Substitutions in a minibinder against a BON domain protein

The binder covers a mostly helical surface on a BON domain-containing protein from Alcaligenaceae, lined with threonines, alanines, asparagines and a tyrosine. It is a 94-residue minibinder that meets this surface with its third and fourth helices. All structures here are computer models, and every binding effect is predicted from them rather than measured.

Target sequence: MIRNKLSRAVVMGAAVLALGACAGDPTPRDTAQYTEDASINTNVQAAVVGVPGVHANNIQVTTYEGVVTLRGTVDNKLAAQNAIQAARQVAGVKKVNFDLQLAQR

Starting binder: SEDEELKRLLREIIKELEKIVNEEKVSASEIIDTLKIARKIIKARAKYSKKAKKVLVLIHQTRKNFKRLKKLGAKSDQLKKVLQALINNLKKFV

This is the structural model for those sequences.
Amino acid sequence: MIRNKLSRAVVMGAAVLALGACAGDPTPRDTAQYTEDASINTNVQAAVVGVPGVHANNIQVTTYEGVVTLRGTVDNKLAAQNAIQAARQVAGVKKVNFDLQLAQR
Amino acid sequence: SEDEELKRLLREIIKELEKIVNEEKVSASEIIDTLKIARKIIKARAKYSKKAKKVLVLIHQTRKNFKRLKKLGAKSDQLKKVLQALINNLKKFV
């Protein structure tokens, strides 16, 4: 019940999660979960590097319990948006977090 | 062109990976070693292809996942699931 108070309009708990994760090692704990995350990561990596304006060596893709994180540099805002959307469309992805910078032109 | 050389190499790499995934039992070490060789061949013969960097990163990251699966003691069906995902995505570059 209390956890169902998460609404898309107001997310007060997000800052608390950021504090709790600062020293974490978010690797999968068991083999079945790691296998699923590895499969998702392979599919997301391939989908994201196919996006125009994404350069494979400049972006890192990690997956933990179905949550994908995209980090790095892309050419422009459209490339960032398309990379995030491509990751969201991969089967098994629960959420996409991102920390994407625009490359200097 | 190096793009055509990359495609030719990928067809051969995919063929070898398909043989592995179709075995009754597979070893993580066999997969890890095969992917190491695949990366070396692409670097030696097609590294200036526009798609080679995409393929190399994909193979590198997946190989890292196989190393972890080995440490976790993954069984053949688990290894095959990840290997099939790699095969399916490599086919997109051919």

Each candidate makes one substitution in the template, the best design so far, and is compared with it.

Binder leucine 86, on helix 4, packs against target Thr42. Does changing it to glutamate tighten the predicted grip? Seemingly not; it loosens greatly. Glu86 hardly reaches Thr42, and binder Ala85 loses that contact. Despite new contacts elsewhere, a charge probably suits this packing site poorly.

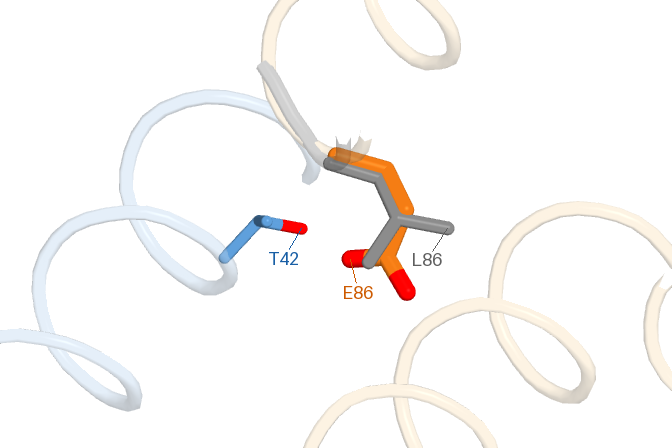
Leucine 86 to glutamate beside target Thr42, with the old side chain gray, the new one orange and target residues blue. Only one of the repeated predictions is pictured each time, with dashes for its possible hydrogen bonds; some don't hold up in repeat predictions, and the text doesn't count them.

Binder leucine 72, on helix 3, packs against target Thr31 and Tyr34, with a backbone hydrogen bond to Thr31. Does isoleucine bind better in the model? No, far worse. Those contacts persist and so do not explain the drop; branching next to the backbone may fit this spot badly.

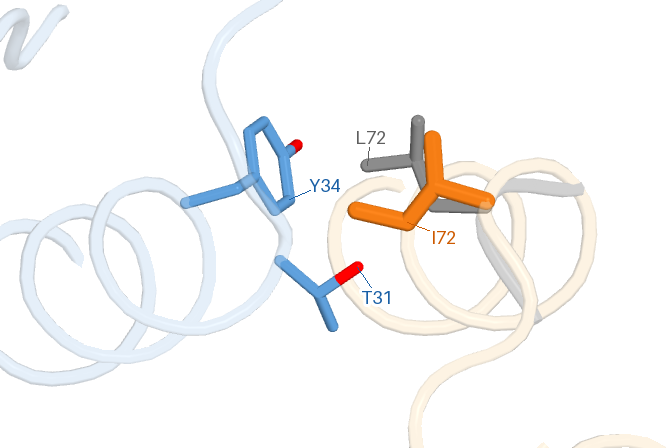
Leucine 72 to isoleucine near target Thr31 and Tyr34, with the old binder laid onto the new pose.

Lysine 54, on binder helix 3, rests against target Val49. Is the binder improved by valine here? It appears not; predicted binding worsens. Val54 still touches Val49, but binder Thr62 loses its hydrogen bond to target Thr42. Lysine's reach or charged tip may matter.

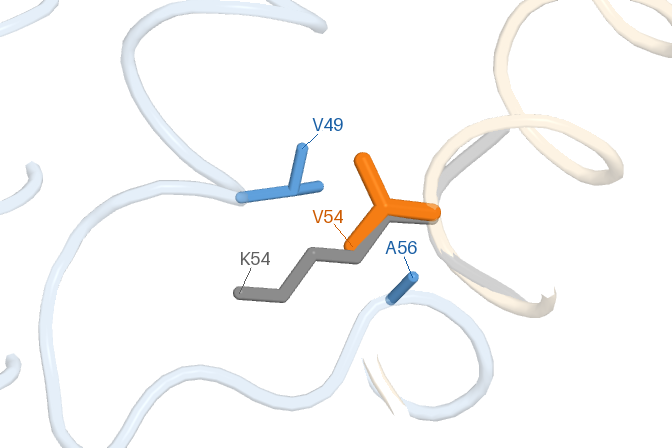
Lysine 54 to valine, with target Val49 and Ala56.

Binder lysine 81, on helix 4, touches target Thr35 and Ser39 and forms a salt bridge with Glu36. Is the isoleucine variant predicted to be better? No, it is comparable. Ile81 keeps only the Thr35 contact, suggesting that the salt bridge adds little. The template keeps lysine.

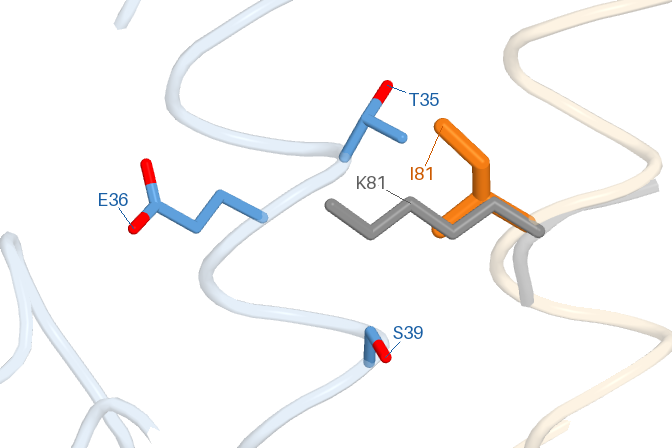
Lysine 81 to isoleucine, with target Thr35, Glu36 and Ser39.

Lysine 53, on binder helix 3, only grazes target Ala56 and Asn57. What does changing it to aspartate do to predicted affinity? It raises it. Asp53 hydrogen bonds to Asn57, whose amide is plausibly a good partner for a short carboxylate. This candidate becomes the template.

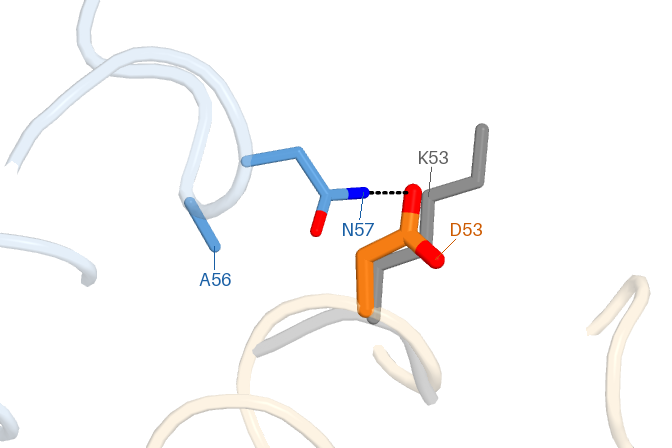
Lysine 53 to aspartate, with target Ala56 and Asn57.

In this template, binder lysine 54 both packs against target Val49 and hydrogen bonds to its backbone. Does lysine 54 to phenylalanine gain affinity? No, predicted affinity falls sharply. The ring touches Val49 and Ala56 but cannot make the hydrogen bond. The binder also shifts, pulling its Leu58 off target Ala46 and its Leu86 off Thr42, perhaps to accommodate the ring.

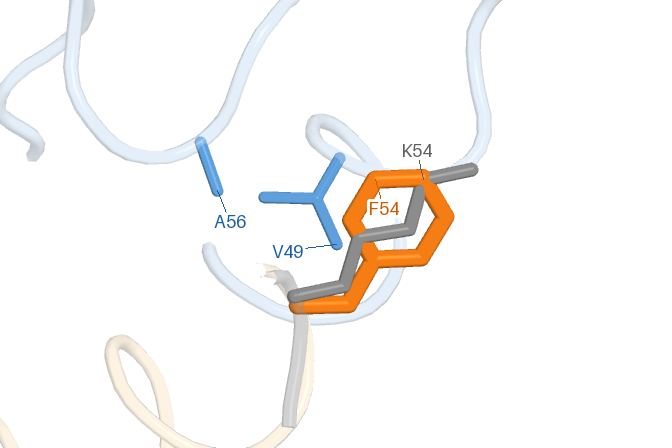
Lysine 54 to phenylalanine, with target Val49 and Ala56.

Binder leucine 58, on helix 3, nestles against target Thr42, Gln45 and Ala46. Does an arginine variant hold on more tightly? Seemingly not; its predicted hold is far weaker. No reliable bound arrangement emerges, possibly because a long, charged side chain cannot settle where leucine fits.

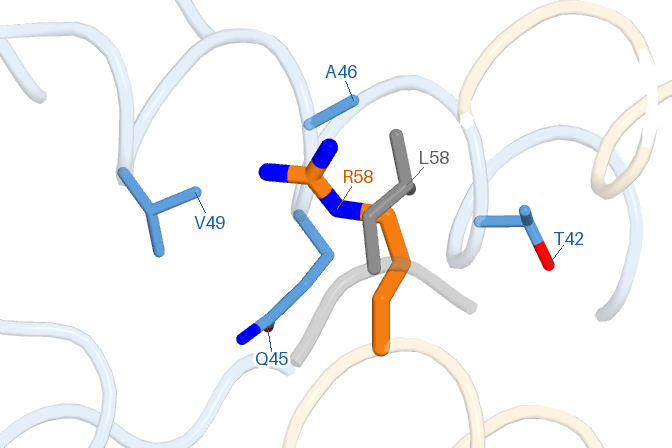
Leucine 58 to arginine, with target Thr42, Gln45, Ala46 and Val49.

Does changing binder lysine 54, with its packing and hydrogen bond to target Val49, to leucine help binding? No, the prediction is much worse. Leu54 retains the packing alone. All three hydrophobic replacements fare worse, suggesting that lysine's polar tip is useful here.

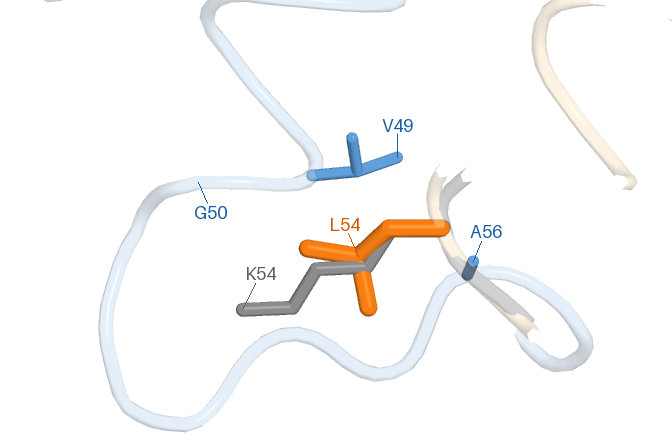
Lysine 54 to leucine, with target Val49, Gly50 and Ala56.

Binder leucine 72 lies against target Thr31 and Tyr34. Is the design improved by arginine there? It appears not; modelled binding worsens greatly. Arg72 hydrogen bonds to the backbone of target Arg29 but sits near its positive charge, a likely repulsion. Packing against Thr31 is lost, as are the contacts of binder Asp53 with target Asn57 and the packing of binder Asn65 against Tyr34.

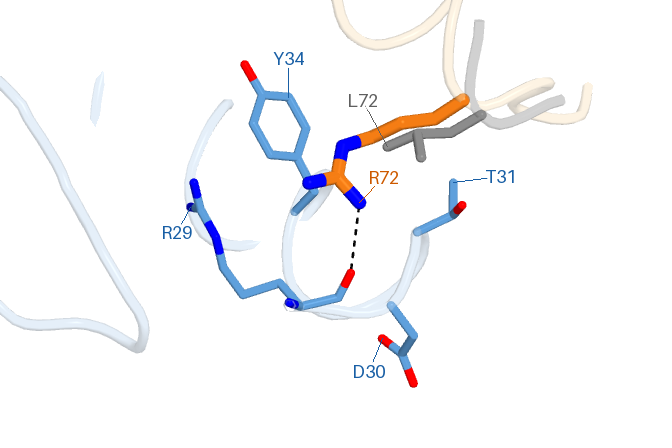
Leucine 72 to arginine, with target Arg29, Asp30, Thr31 and Tyr34.

Asparagine 65, on binder helix 3, hydrogen bonds to target Tyr34 and packs against it and Ala38. Is the threonine variant predicted to be better? No, far worse. Thr65 scarcely meets either residue, and binder Asp53, Leu58 and Thr62 also lose contacts. Threonine is probably too short to reach the tyrosine properly.

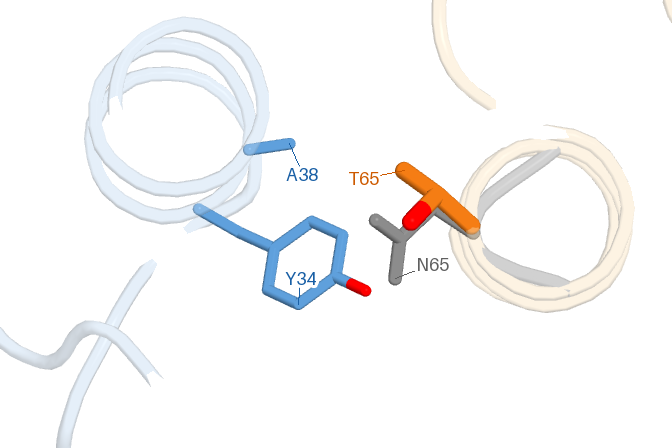
Asparagine 65 to threonine near target Tyr34 and Ala38, with the old binder laid onto the new pose.

Glutamine 61, on binder helix 3, just brushes target Gln45. What does arginine here do to predicted affinity? It leaves it about the same. Arg61 packs against Gln45 and hydrogen bonds to it and to the backbone of target Ile59, but binder Asp53 loses its bond to Asn57. Gain and loss may cancel, and the template keeps glutamine.

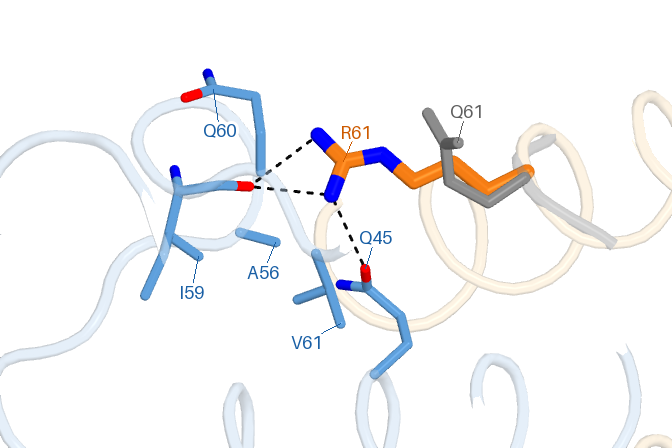
Glutamine 61 to arginine, with target Gln45, Ala56 and Ile59.

Does changing binder leucine 72, which covers target Thr31 and Tyr34, to threonine gain affinity? No, predicted affinity drops steeply, and the model finds no dependable placement. Threonine is smaller and more polar, and branches next to the backbone like isoleucine; any of these could contribute.

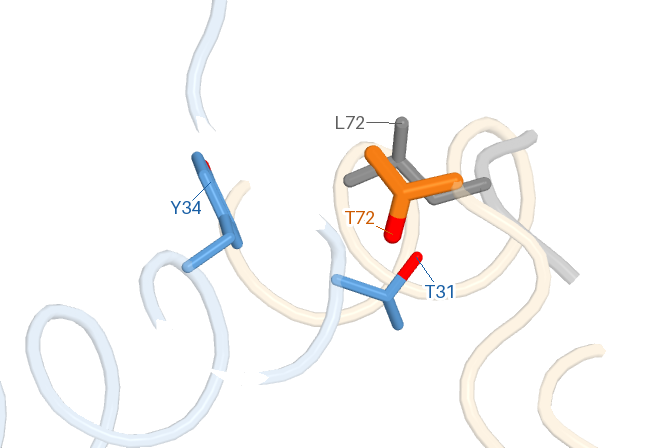
Leucine 72 to threonine near target Thr31 and Tyr34, with the variant laid onto the template's pose.

Binder aspartate 53 hydrogen bonds to target Asn57. Does a glutamine variant grip more tightly? Seemingly not; the predicted grip loosens. Gln53 also bonds to Asn57, so the bond alone does not explain aspartate's advantage. Its charge or shorter length may be responsible.

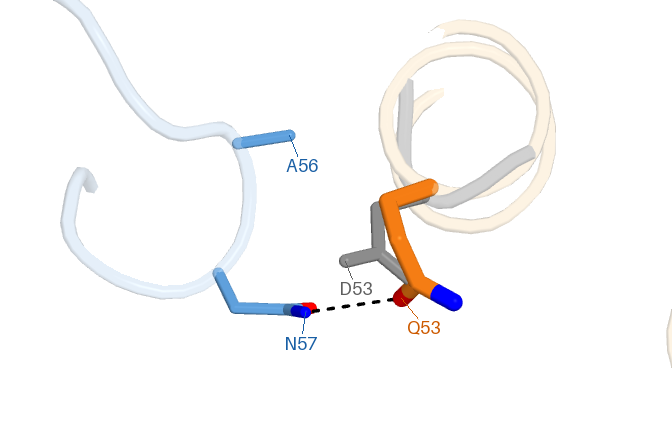
Aspartate 53 to glutamine, with target Ala56 and Asn57.

Leucine 69, on binder helix 3, packs against target Tyr34 and Thr35. Does tyrosine here bind better? No, it is predicted to bind far worse. The complex cannot be modelled with confidence, perhaps because the ring is too bulky for this space.

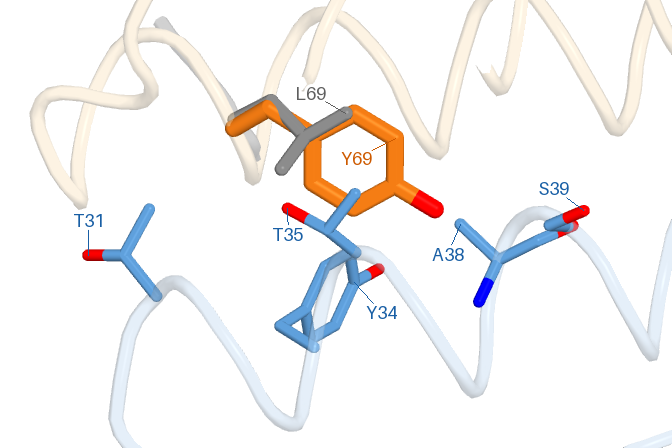
Leucine 69 to tyrosine near target Tyr34, Thr35 and Ala38, with the variant laid onto the template's pose.

Is the binder improved by changing its leucine 72, set against target Thr31 and Tyr34, to lysine? It appears not; computed binding is much worse. Lys72 keeps those contacts and bonds to the backbone of target Arg29, but the binder moves and its Asn65 stops packing against Tyr34. As with arginine, positive charge seems unwelcome here.

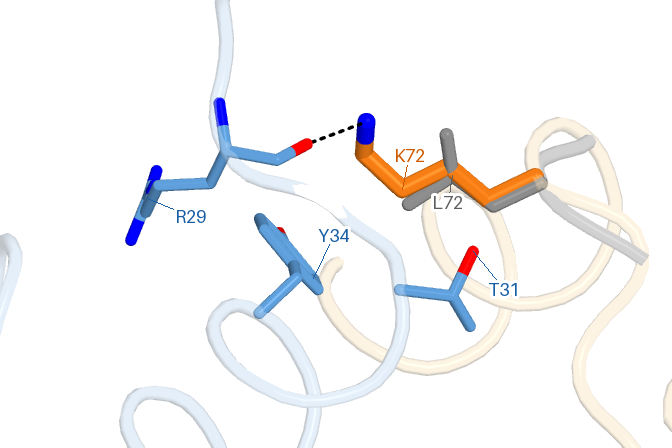
Leucine 72 to lysine, with target Arg29, Thr31 and Tyr34.

Binder leucine 58 spans target Thr42, Gln45 and Ala46. Is the alanine variant predicted to be better? No, far worse. Ala58 makes no lasting contact, and binder Thr62 and Leu86 lose their contacts with Thr42. Together with the arginine result, this suggests that a leucine-sized hydrophobic group steadies the surrounding interface.

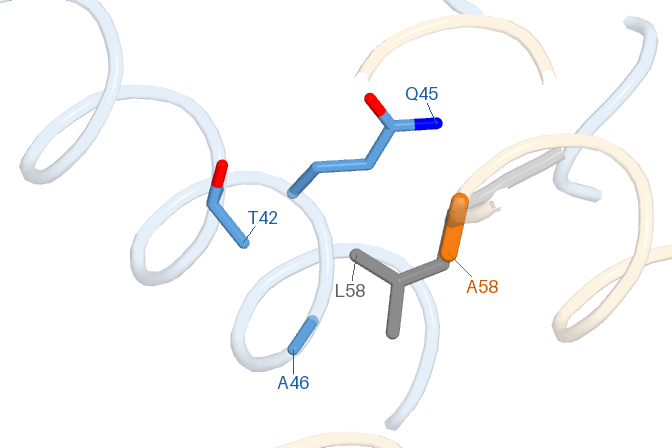
Leucine 58 to alanine, with target Thr42, Gln45 and Ala46.

Binder asparagine 65 touches target Ala38 and hydrogen bonds to Tyr34. What does changing it to aspartate do to predicted affinity? It raises it. Asp65 makes the same contacts, so they alone do not explain the gain. Aspartate preserves asparagine's shape, unlike threonine, and may accept a stronger hydrogen bond from the tyrosine hydroxyl. This candidate becomes the template.

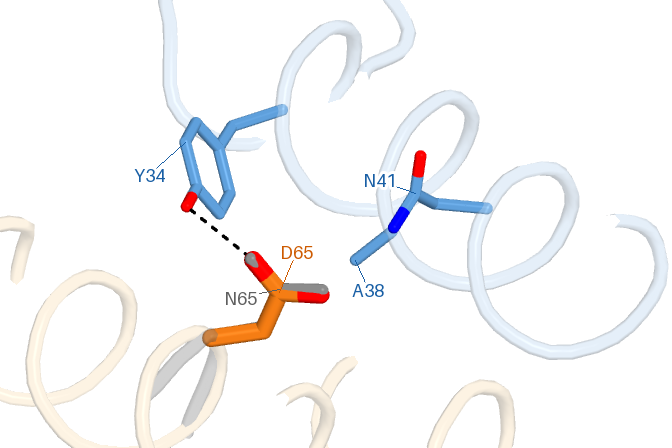
Asparagine 65 to aspartate, with target Tyr34, Ala38 and Asn41.

Binder leucine 72 still packs against target Thr31 and Tyr34, with its backbone bond to Thr31. Does methionine here gain affinity? No, predicted affinity is about unchanged. Met72 loses that bond but keeps the packing and extends it to target Asp30. Like leucine, it is hydrophobic and unbranched next to the backbone, which probably explains the tolerance. The template keeps leucine.

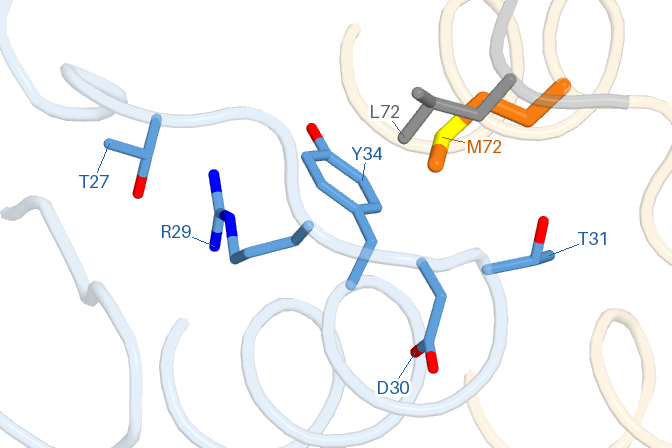
Leucine 72 to methionine, with target Asp30, Thr31 and Tyr34.

The best design carries lysine 53 to aspartate and asparagine 65 to aspartate. It is predicted to bind far better than the starting binder, with a confidently modelled interface.

Final binder: SEDEELKRLLREIIKELEKIVNEEKVSASEIIDTLKIARKIIKARAKYSKKADKVLVLIHQTRKDFKRLKKLGAKSDQLKKVLQALINNLKKFV

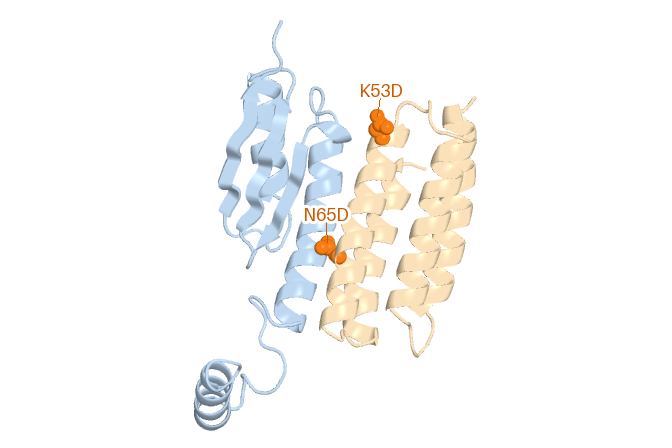
The final complex, with the target pale blue, the binder pale orange and the substituted side chains, Asp53 and Asp65, as orange spheres.

The predictions favor a row of leucines along the target's helical surface: binder Leu58 and Leu86 at target Thr42, Leu69 at Tyr34 and Thr35, and Leu72, or methionine, at Thr31 and Tyr34. Among the polar positions, they favor binder Asp53 facing target Asn57, Asp65 facing Tyr34, and Lys54 reaching the Val49 backbone. Binder positions 61 and 81 each tolerate the alternative tried.

They disfavor arginine or alanine at binder position 58, glutamate at 86, tyrosine at 69, hydrophobic replacements at 54, threonine at 65, and positive charge or branching next to the backbone at 72. An added hydrogen bond is not enough to improve predicted binding when the fit elsewhere suffers.